# Editing a minibinder against the immunity protein Imm1

The surface this binder covers on Imm1, an immunity protein from Bacillaceae, is mostly one long loop rich in hydrophobic side chains, together with nearby strand and helix residues. The binder is a helical protein of 92 residues.

Target sequence: MMKYSYKEFSPSLLAQIKEIEESLKEPIALLLKKYKSVFAEKNIDFGAGLEIEGENHFTPGYNSVVVIGITEEDDELLDLYMITIWKCERTWLGMPVSKNIPGCKITGELVEESVKEVLLELEEHIEEIWKED

Starting binder: HLPPRQRDAAREAEARERRMQGLIPDLREFLRIAEEEGLYGDPERFREVAAAFLRRRMPGASEEEIEEQVEIMLNHPEAVRIFLEELEEQAQ

The two are predicted to dock like this:
Amino acid sequence: MMKYSYKEFSPSLLAQIKEIEESLKEPIALLLKKYKSVFAEKNIDFGAGLEIEGENHFTPGYNSVVVIGITEEDDELLDLYMITIWKCERTWLGMPVSKNIPGCKITGELVEESVKEVLLELEEHIEEIWKED
Amino acid sequence: HLPPRQRDAAREAEARERRMQGLIPDLREFLRIAEEEGLYGDPERFREVAAAFLRRRMPGASEEEIEEQVEIMLNHPEAVRIFLEELEEQAQ
């Protein structure tokens, strides 16, 4: 992931993050539609989505993550695959912290892959799961 | 068998957990020394001890970054304890 210090938090970075997040929504919905029926043949529930926590991209605690979930009957989780898109957090001595401790830093991490590469990675992972079953 | 991205993430999580487990006893020891030797009442001594600690735990940090963090720790004597409590909570 590409790392950003707080001084690098800019309107252009924000626009870049939002564009990636928005661009992923429809293709992920299409992946869900495609593979939900495929996995249903084995009585497996396939889930996919863009999960967002927080409202402000530049506030610690925000994260956006592409999630693939594979569950068997009785909701048993067989696989969970996550690609973080953007994450904003506080760190102290290089460790993530939830509290605003004096001397902590605010940092961000952005996915290095393009939207197209992210989607390709997801589909490759899904195909590998299918083959193992 | 894990995909390459998940293998890298698992290795990073394990390394972070190991680093956290190593930090906890070091932070406890720093706090014990600071109290026993009255370091918060002796700023010059505090700076020496804190800087040595930070150089060991932040090997990539510049001397300017270490000095800045030392001054923050000196001016905020509860900061290290709050951080230790945070790490102990994460370790559960």
């Amino acid at each position: 992931m590409m790392k950003y210090s707080y001084k690098e938090f800019s309107p252009s970075l924000l626009a870049q993050i939002k564009e990636i997040e928005e661009s992923l929504k429809e293709p992920i919905a299409l992946l869900l539609k495609k593979y939900k029926s495929v996995f249903a043949e084995k009585n497996i529930d396939f889930g996919a989505g863009l999960e967002i926590e927080g409202e402000n991209h530049f506030t610690p605690g925000y994260n956006s993550v592409v999630v693939i979930g594979i569950t068997e009957e009785d909701d048993e989780l067989l696989d969970l695959y996550m690609i973080t898109i953007w994450k904003c957090e506080r760190t102290w001595l290089g460790m993530p912290v939830s509290k605003n401790i004096p001397g902590c830093k605010i940092t961000g991490e952005l996915v290095e892959e393009s939207v197209k590469e992210v989607l390709l990675e997801l589909e490759e992972h899904i195909e590998e799961i299918w083959k193992e079953d | 068998h894990l995909p390459p991205r998940q293998r890298d993430a698992a290795r990073e999580a394990e390394a972070r957990e190991r680093r956290m487990q190593g930090l906890i006893p070091d932070l406890r020891e720093f706090l014990r020394i600071a109290e026993e030797e009255g370091l918060y009442g002796d700023p010059e001594r505090f700076r020496e001890v804190a800087a040595a600690f930070l150089r060991r735990r932040m090997p990539g940090a510049s001397e300017e970054e270490i000095e800045e963090q030392v001054e923050i720790m000196l001016n905020h004597p509860e900061a290290v304890r709050i951080f230790l409590e945070e790490l102990e909570e994460q370790a559960q």

Nothing here is measured in a lab: the structures and the effect of every edit are computed. Each trial changes two binder residues and is compared with the best design so far, initially the starting binder.

## Trial 1: p.Met73Arg/p.Gln90Arg

Met73, in binder helix 3, rests on target Trp92, while Gln90, in helix 4, hydrogen-bonds to the backbone of target Pro96. The calculation strongly disfavors this pair and yields no reliable complex. Placing a charge at a hydrophobic contact may be costly, but either arginine could be responsible.

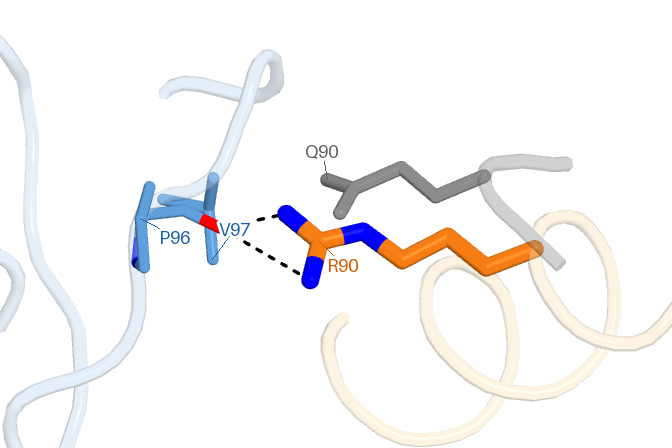
The p.Gln90Arg edit near Pro96 and Val97, with the old side chain gray, the new one orange and target residues blue. Only one of the repeated predictions is pictured each time, with dashes for its possible hydrogen bonds; the text goes by what most predictions agree on, which may be fewer bonds.

## Trial 2: p.Met58Lys/p.Phe83Leu

Met58, in a binder loop, touches target Leu93. Phe83, in helix 4, spans target Trp92, Leu93, Met95, Val97 and Ile101. The edits are predicted to diminish binding. Lys58 still reaches Leu93, but Leu83 keeps only Trp92 and Ile101, and binder Leu87 loses target Met95. Leucine probably cannot cover this broad hydrophobic patch.

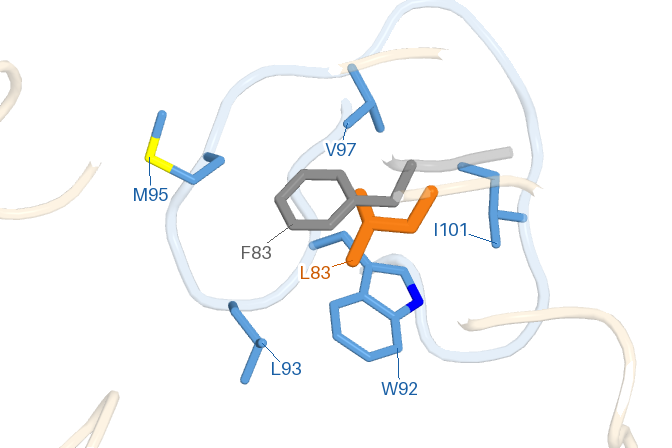
The p.Phe83Leu edit among target Trp92, Leu93, Met95, Val97 and Ile101.

## Trial 3: p.Leu23Asn/p.Ala79Val

Leu23, in binder helix 1, lies against target Met95; Ala79, in helix 4, grazes target Trp92, Ile101 and Pro102. Predicted binding falls sharply, and the binder's placement becomes uncertain. Polar asparagine may suit methionine poorly, or branched valine may need more room than is available.

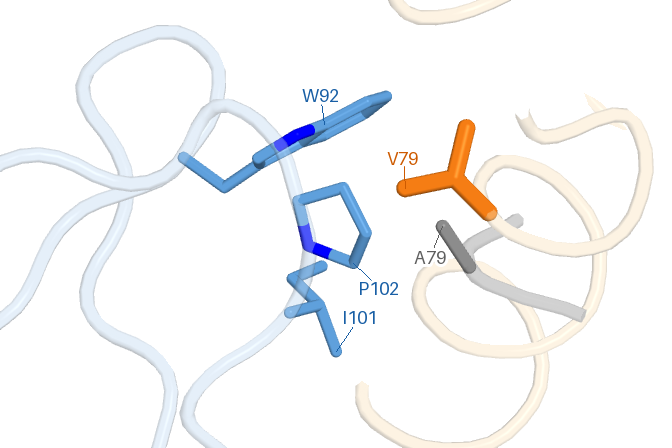
The p.Ala79Val edit near target Trp92, Ile101 and Pro102.

## Trial 4: p.Phe83Lys/p.Glu86Leu

Binder Phe83 covers the target's hydrophobic patch. Glu86, one turn along, touches target Val97 and Ser98, hydrogen-bonding to the serine's backbone and side chain. This combination is heavily disfavored, with no dependable pose. The likely problem is reversed chemistry: a charge faces nonpolar groups, and a hydrocarbon faces hydrogen-bond donors.

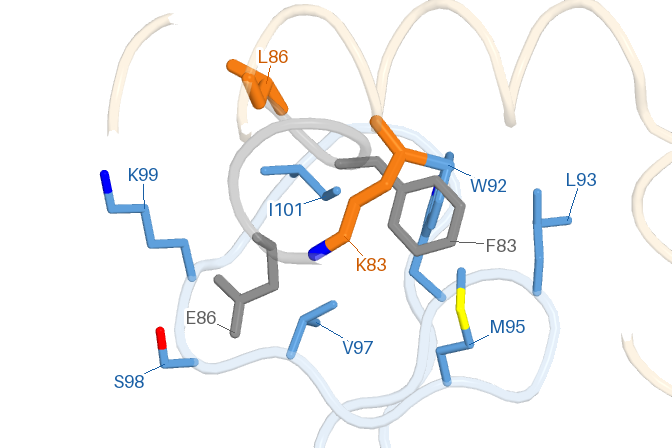
The p.Phe83Lys/p.Glu86Leu edits beside target Trp92, Leu93, Met95, Val97, Ser98 and Ile101.

## Trial 5: p.Gln6Met/p.Arg19Ser

Both sites lie in binder helix 1. Gln6 touches target Tyr81, and Arg19 rests on target Met95 while hydrogen-bonding to the Leu93 backbone. The calculation disfavors the change. Neither replacement holds a consistent target contact, and serine is probably too short to do the arginine's job.

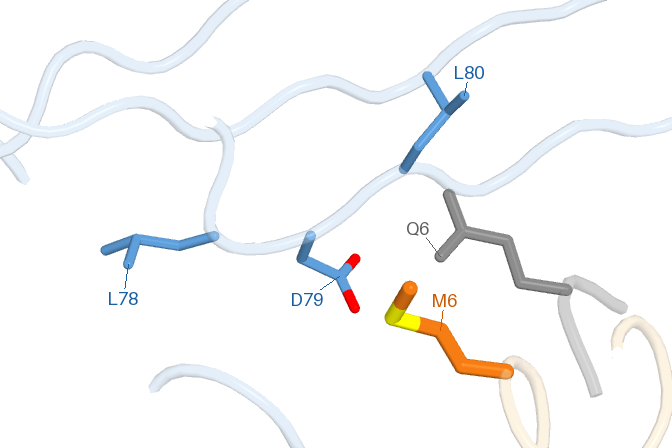
The p.Gln6Met edit near target Leu78, Asp79 and Leu80, with the old binder overlaid on the new pose.

## Trial 6: p.Ile72Arg/p.Ile82Leu

Ile72, in binder helix 3, meets target Pro102 and Gly103; Ile82, in helix 4, meets target Ile101. These edits are predicted to boost binding, and both are carried forward. Arg72 lies against Gly103 and Lys105, despite the lysine's like charge, and Leu82 touches Ile101 and Pro102.

Three more binder residues engage the target: Gln69 with Leu93, Ala79 with Trp92, and Glu89 through a salt bridge with Lys99. A closer overall fit may explain the gain, though neither edit can be credited alone.

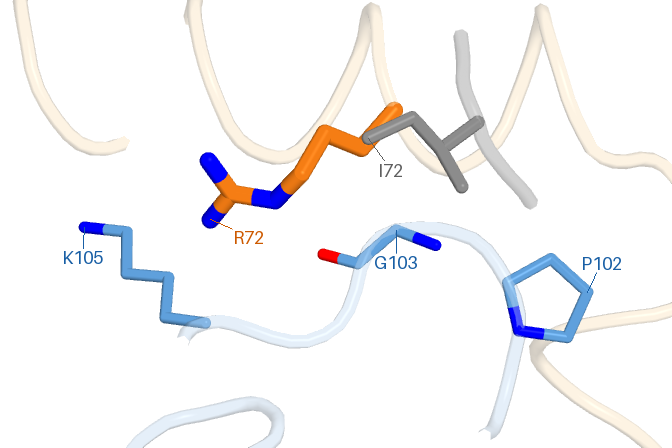
The p.Ile72Arg edit beside target Pro102, Gly103 and Lys105.

## Trial 7: p.Ala79Val/p.Glu89Arg

In binder helix 4, Ala79 now nestles against target Trp92 and Pro102, and Glu89 pairs with target Lys99. The result is a large predicted loss of binding. Val79 only brushes the target, Arg89 finds no lasting partner, and contacts shift elsewhere, with binder Leu23 leaving target Met95. Crowding at position 79 and the lost salt bridge are both plausible causes.

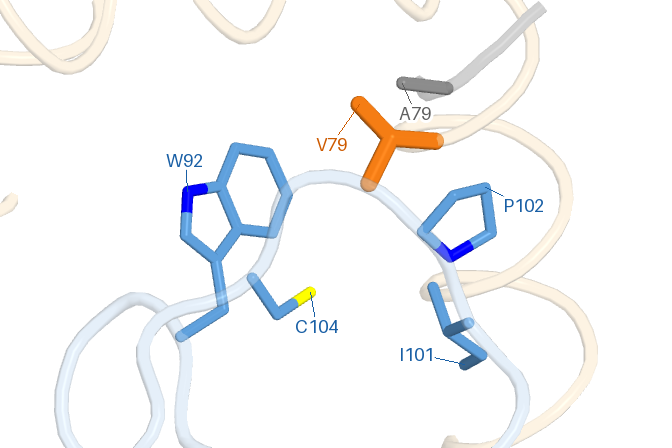
The p.Ala79Val edit near target Trp92, Ile101, Pro102 and Cys104.

## Trial 8: p.Pro3Ser/p.His76Phe

Both residues sit in binder loops, Pro3 against target Tyr81 and His76 against target Pro102. The calculation favors this pair, which joins the best design so far. Ser3 keeps the tyrosine contact and adds a hydrogen bond to it, while Phe76 covers both Pro102 and Gly103. Either may help: a hydroxyl suits tyrosine, and a nonpolar ring suits the surface of proline and glycine.

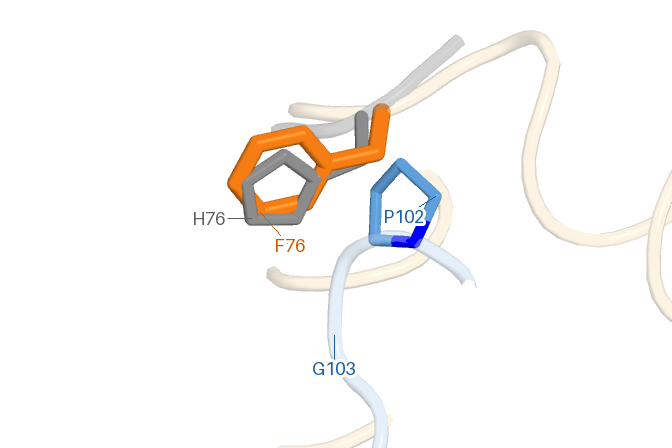
The p.His76Phe edit against target Pro102 and Gly103.

## Trial 9: p.Arg5Lys/p.Glu86Arg

Arg5, in binder helix 1, touches target Ile83 and Glu121 and forms salt bridges with Glu113 and Glu121. Binder Glu86 holds target Ser98. Predicted binding drops steeply, leaving no trustworthy pose. Lysine keeps the charge but may not bridge two glutamates, and arginine cannot accept hydrogen bonds as glutamate does.

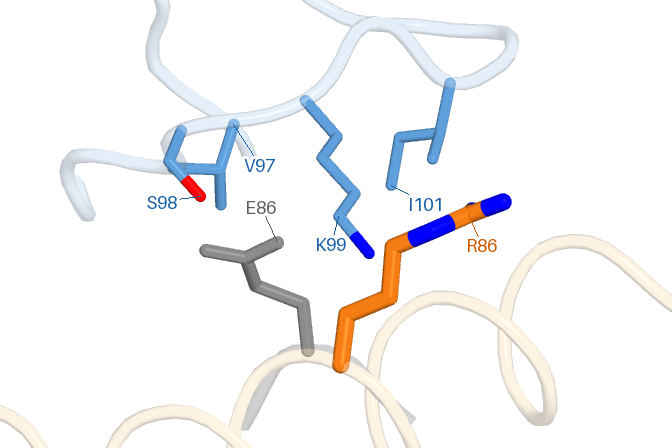
The p.Glu86Arg edit near target Val97, Ser98, Lys99 and Ile101.

## Trial 10: p.Leu82Tyr/p.Glu86Gln

Binder Leu82 rests on target Ile101, and Glu86 bonds to target Ser98. The pair is strongly disfavored by the calculation. Tyr82 touches Ile101 and Pro102. Gln86 bonds to the Ser98 and Lys99 backbone but loses the serine side chain, and binder Gln90 releases target Pro96. The carboxylate itself may matter, although tyrosine's bulk could also contribute.

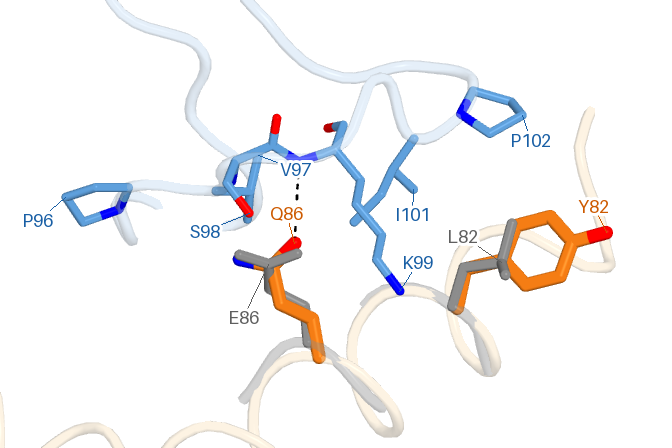
The p.Leu82Tyr/p.Glu86Gln edits along target Pro96 to Lys99, Ile101 and Pro102.

## Trial 11: p.Leu82Met/p.Gln90Ile

These edits replace binder Leu82, on target Ile101, and Gln90, bonded to the target's Pro96 backbone. Predicted binding is essentially unchanged, so neither is kept. Met82 touches Ile101 and Pro102, while Ile90 has no persistent contact. Methionine seems an adequate hydrophobic substitute, and the Gln90 bond appears dispensable.

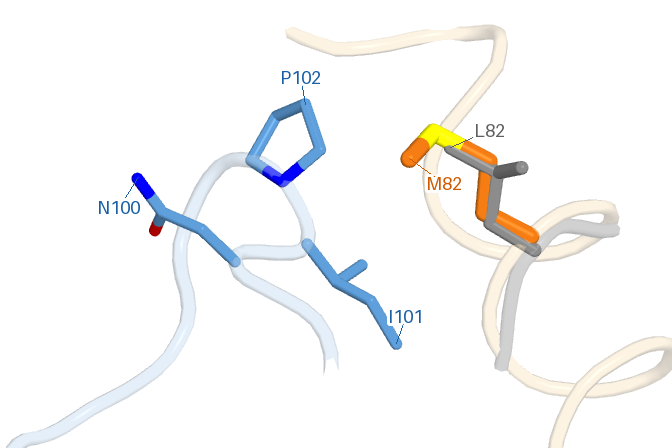
The p.Leu82Met edit beside target Asn100, Ile101 and Pro102.

## Trial 12: p.Leu23Phe/p.Glu86Met

Binder Leu23 contacts target Met95, and Glu86 contacts target Val97 and Ser98. The changes are predicted to diminish binding greatly. Phe23 meets Leu93 instead of Met95, Met86 retains only Val97, and binder Leu54 and Gln90 lose their contacts. A new salt bridge from binder Glu68 to target Lys105 apparently cannot offset the altered packing and missing serine bonds.

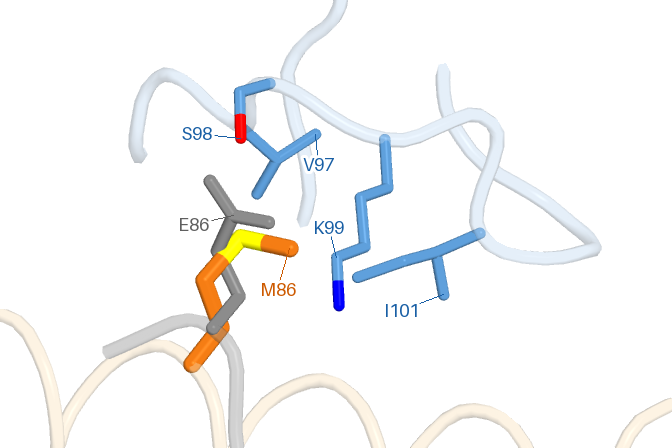
The p.Glu86Met edit near target Val97, Ser98, Lys99 and Ile101.

## Trial 13: p.Arg5Gln/p.Leu82Ile

Binder Arg5 bridges target Glu113 and Glu121, while Leu82 touches target Ile101. The calculation weighs heavily against this variant. Ile82, the starting residue, still touches Ile101, but Gln5 lies on target Tyr81 with no salt bridges. Losing the charge is the likelier cause, though the reversion may add to it.

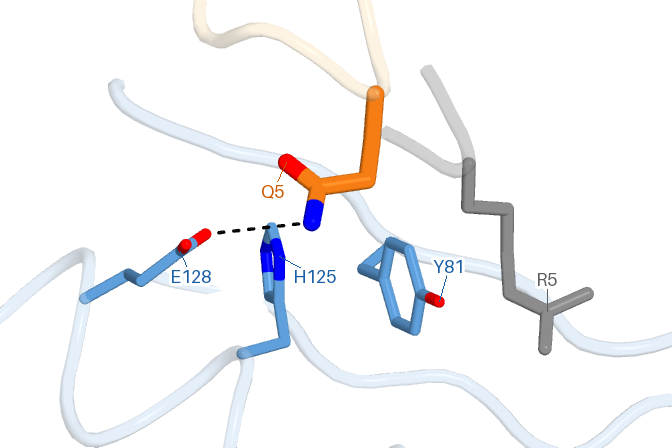
The p.Arg5Gln edit with target Tyr81, His125 and Glu128, with the old binder overlaid on the new pose.

## Trial 14: p.Arg5Phe/p.Arg19Lys

Binder Arg5 pairs with the two target glutamates, and Arg19 engages target Met95 and the Leu93 backbone. Binding is predicted to be much weaker. Lys19 preserves both interactions. Phe5 touches target Ile83, Glu113, Val118 and Glu121 without salt bridges, and binder Asp8 comes near the like-charged Glu113. Extra packing seems a poor substitute for charge pairing here.

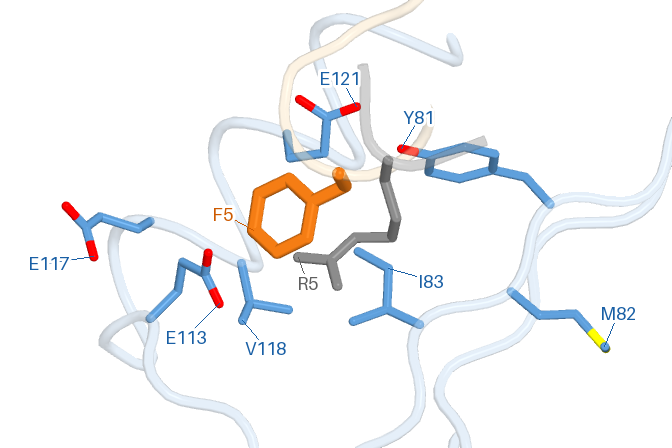
The p.Arg5Phe edit among target Ile83, Glu113, Val118 and Glu121.

## Trial 15: p.Leu82Asn/p.Phe83Ile

Binder Leu82 and Phe83 share target Ile101, and the phenylalanine also covers Trp92, Leu93, Met95 and Val97. The edits are disfavored by the calculation. Asn82 merely skims target Lys99, and the new isoleucine keeps just Trp92 and Ile101, as leucine did in trial 2. Reduced hydrophobic coverage probably outweighs the contacts gained by binder helix 1.

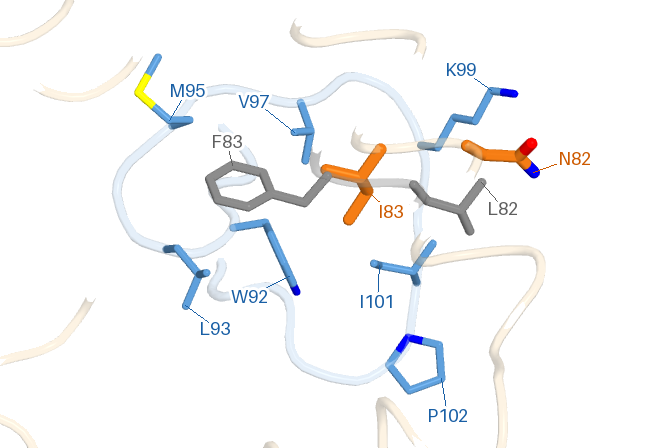
The p.Leu82Asn/p.Phe83Ile edits near target Trp92, Leu93, Met95, Val97, Lys99 and Ile101.

## Trial 16: p.Leu54Ala/p.Glu86Met

Leu54, in binder helix 2, leans on target Leu93; Glu86 bonds to target Ser98. Predicted binding declines. Ala54 hardly reaches Leu93, although binder Phe53 now touches it. Met86 meets target Val97 and Ile101 but makes no hydrogen bonds. As in trial 12, losing the hold on Ser98 may contribute.

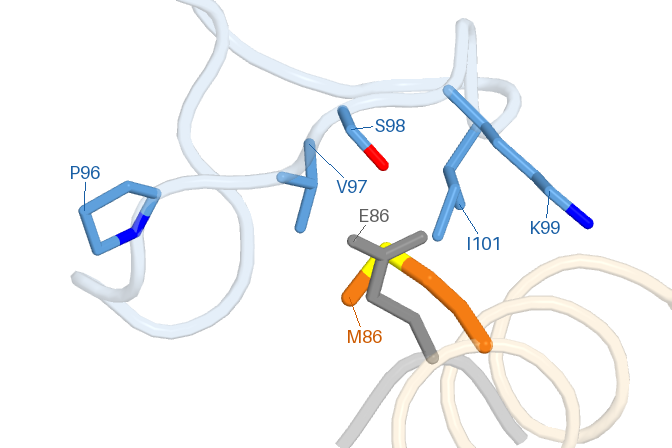
The p.Glu86Met edit beside target Pro96 to Lys99 and Ile101.

## Trial 17: p.Met20Phe/p.Gln90Arg

Met20, in binder helix 1, only lightly touches target Met95, and Gln90 bonds to the target's Pro96 backbone. A large drop in binding is predicted. Phe20 rests on Met95 and Arg90 keeps the backbone bond, but binder Arg16 loses target Met95 and Pro96, and Arg19 loses its bond to Leu93. The bulkier residues may displace these neighbors.

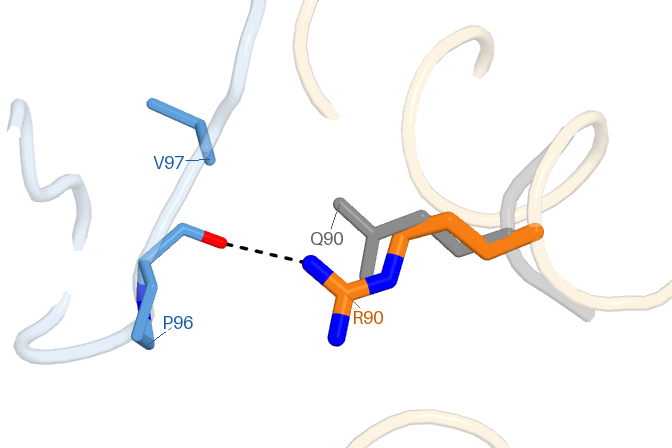
The p.Gln90Arg edit near target Pro96 and Val97.

## Trial 18: p.Arg19Tyr/p.Gln90Ala

Binder Arg19 contacts target Met95 and the Leu93 backbone, while Gln90 bonds to target Pro96. The calculation is indifferent, and the best design so far stands. Tyr19 reproduces both arginine interactions, suggesting that reach and a hydrogen-bond donor matter more than charge. Ala90 loses contact, as do binder Leu23, Leu54 and Met58; why this costs so little is unclear.

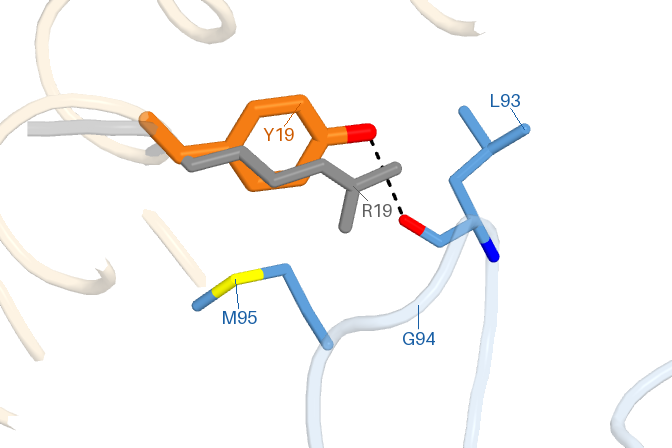
The p.Arg19Tyr edit beside target Leu93, Gly94 and Met95.

## Trial 19: p.Arg72Gln/p.Ala79Gly

Binder Arg72 lies against target Gly103 and Lys105, now also bonding to the glycine's backbone. Ala79 touches target Trp92 and Pro102. Predicted binding stays about level, and the edits are not adopted. Both replacements only graze the target, but binder Val80 gains target Trp92 and His1 bonds to target Glu128. These contacts, and relief of repulsion from Lys105, may balance the losses.

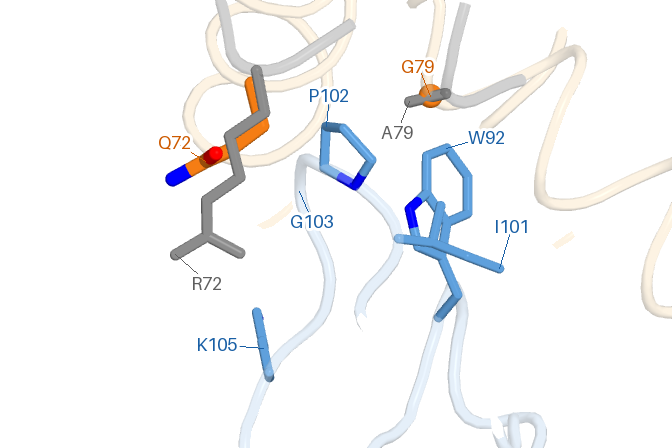
The p.Arg72Gln/p.Ala79Gly edits near target Trp92, Ile101, Pro102, Gly103 and Lys105.

## What the predictions favor against Imm1

The best design overall comes from trial 8 and carries p.Pro3Ser/p.Ile72Arg/p.His76Phe/p.Ile82Leu. Its interface is modelled with confidence, and it is predicted to bind far better than the starting binder.

Final binder: HLSPRQRDAAREAEARERRMQGLIPDLREFLRIAEEEGLYGDPERFREVAAAFLRRRMPGASEEEIEEQVERMLNFPEAVRLFLEELEEQAQ

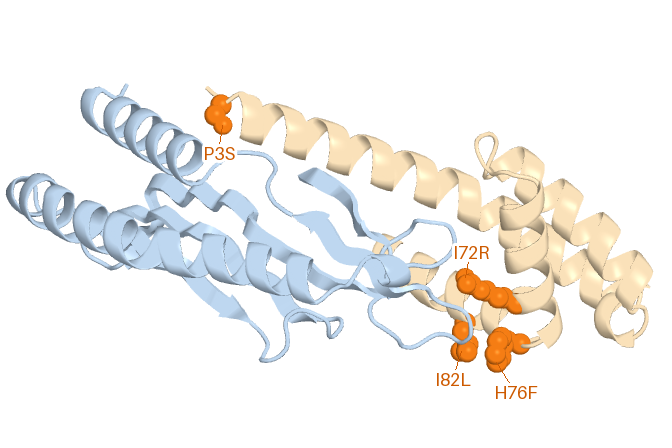
The whole final complex, with the target pale blue, the binder pale orange and the side chains that differ from the start as orange spheres.

Because edits come in pairs, preferences at single positions remain inferences. Three binder residues appear to carry the interface: Phe83, a broad ring across the target's hydrophobic loop; Glu86, a carboxylate bonded to target Ser98; and Arg5, bridging target Glu113 and Glu121. Every trial that replaces one of them lowers predicted binding.

Around these, the predictions favor a small binder residue at 79, leucine or methionine at 82, leucine at 23, and a long hydrogen-bond donor at 19. Binder Ser3 and Phe76 are favored together, facing target Tyr81 and Pro102. Position 72 tolerates glutamine alongside Gly79, and position 90 can give up its hydrogen bond.

The calculations argue against shrinking or charging binder position 83, or removing the charges at 5 and 86. Valine at 79 and arginine at 90 are also best avoided, since each appears only in strongly disfavored designs.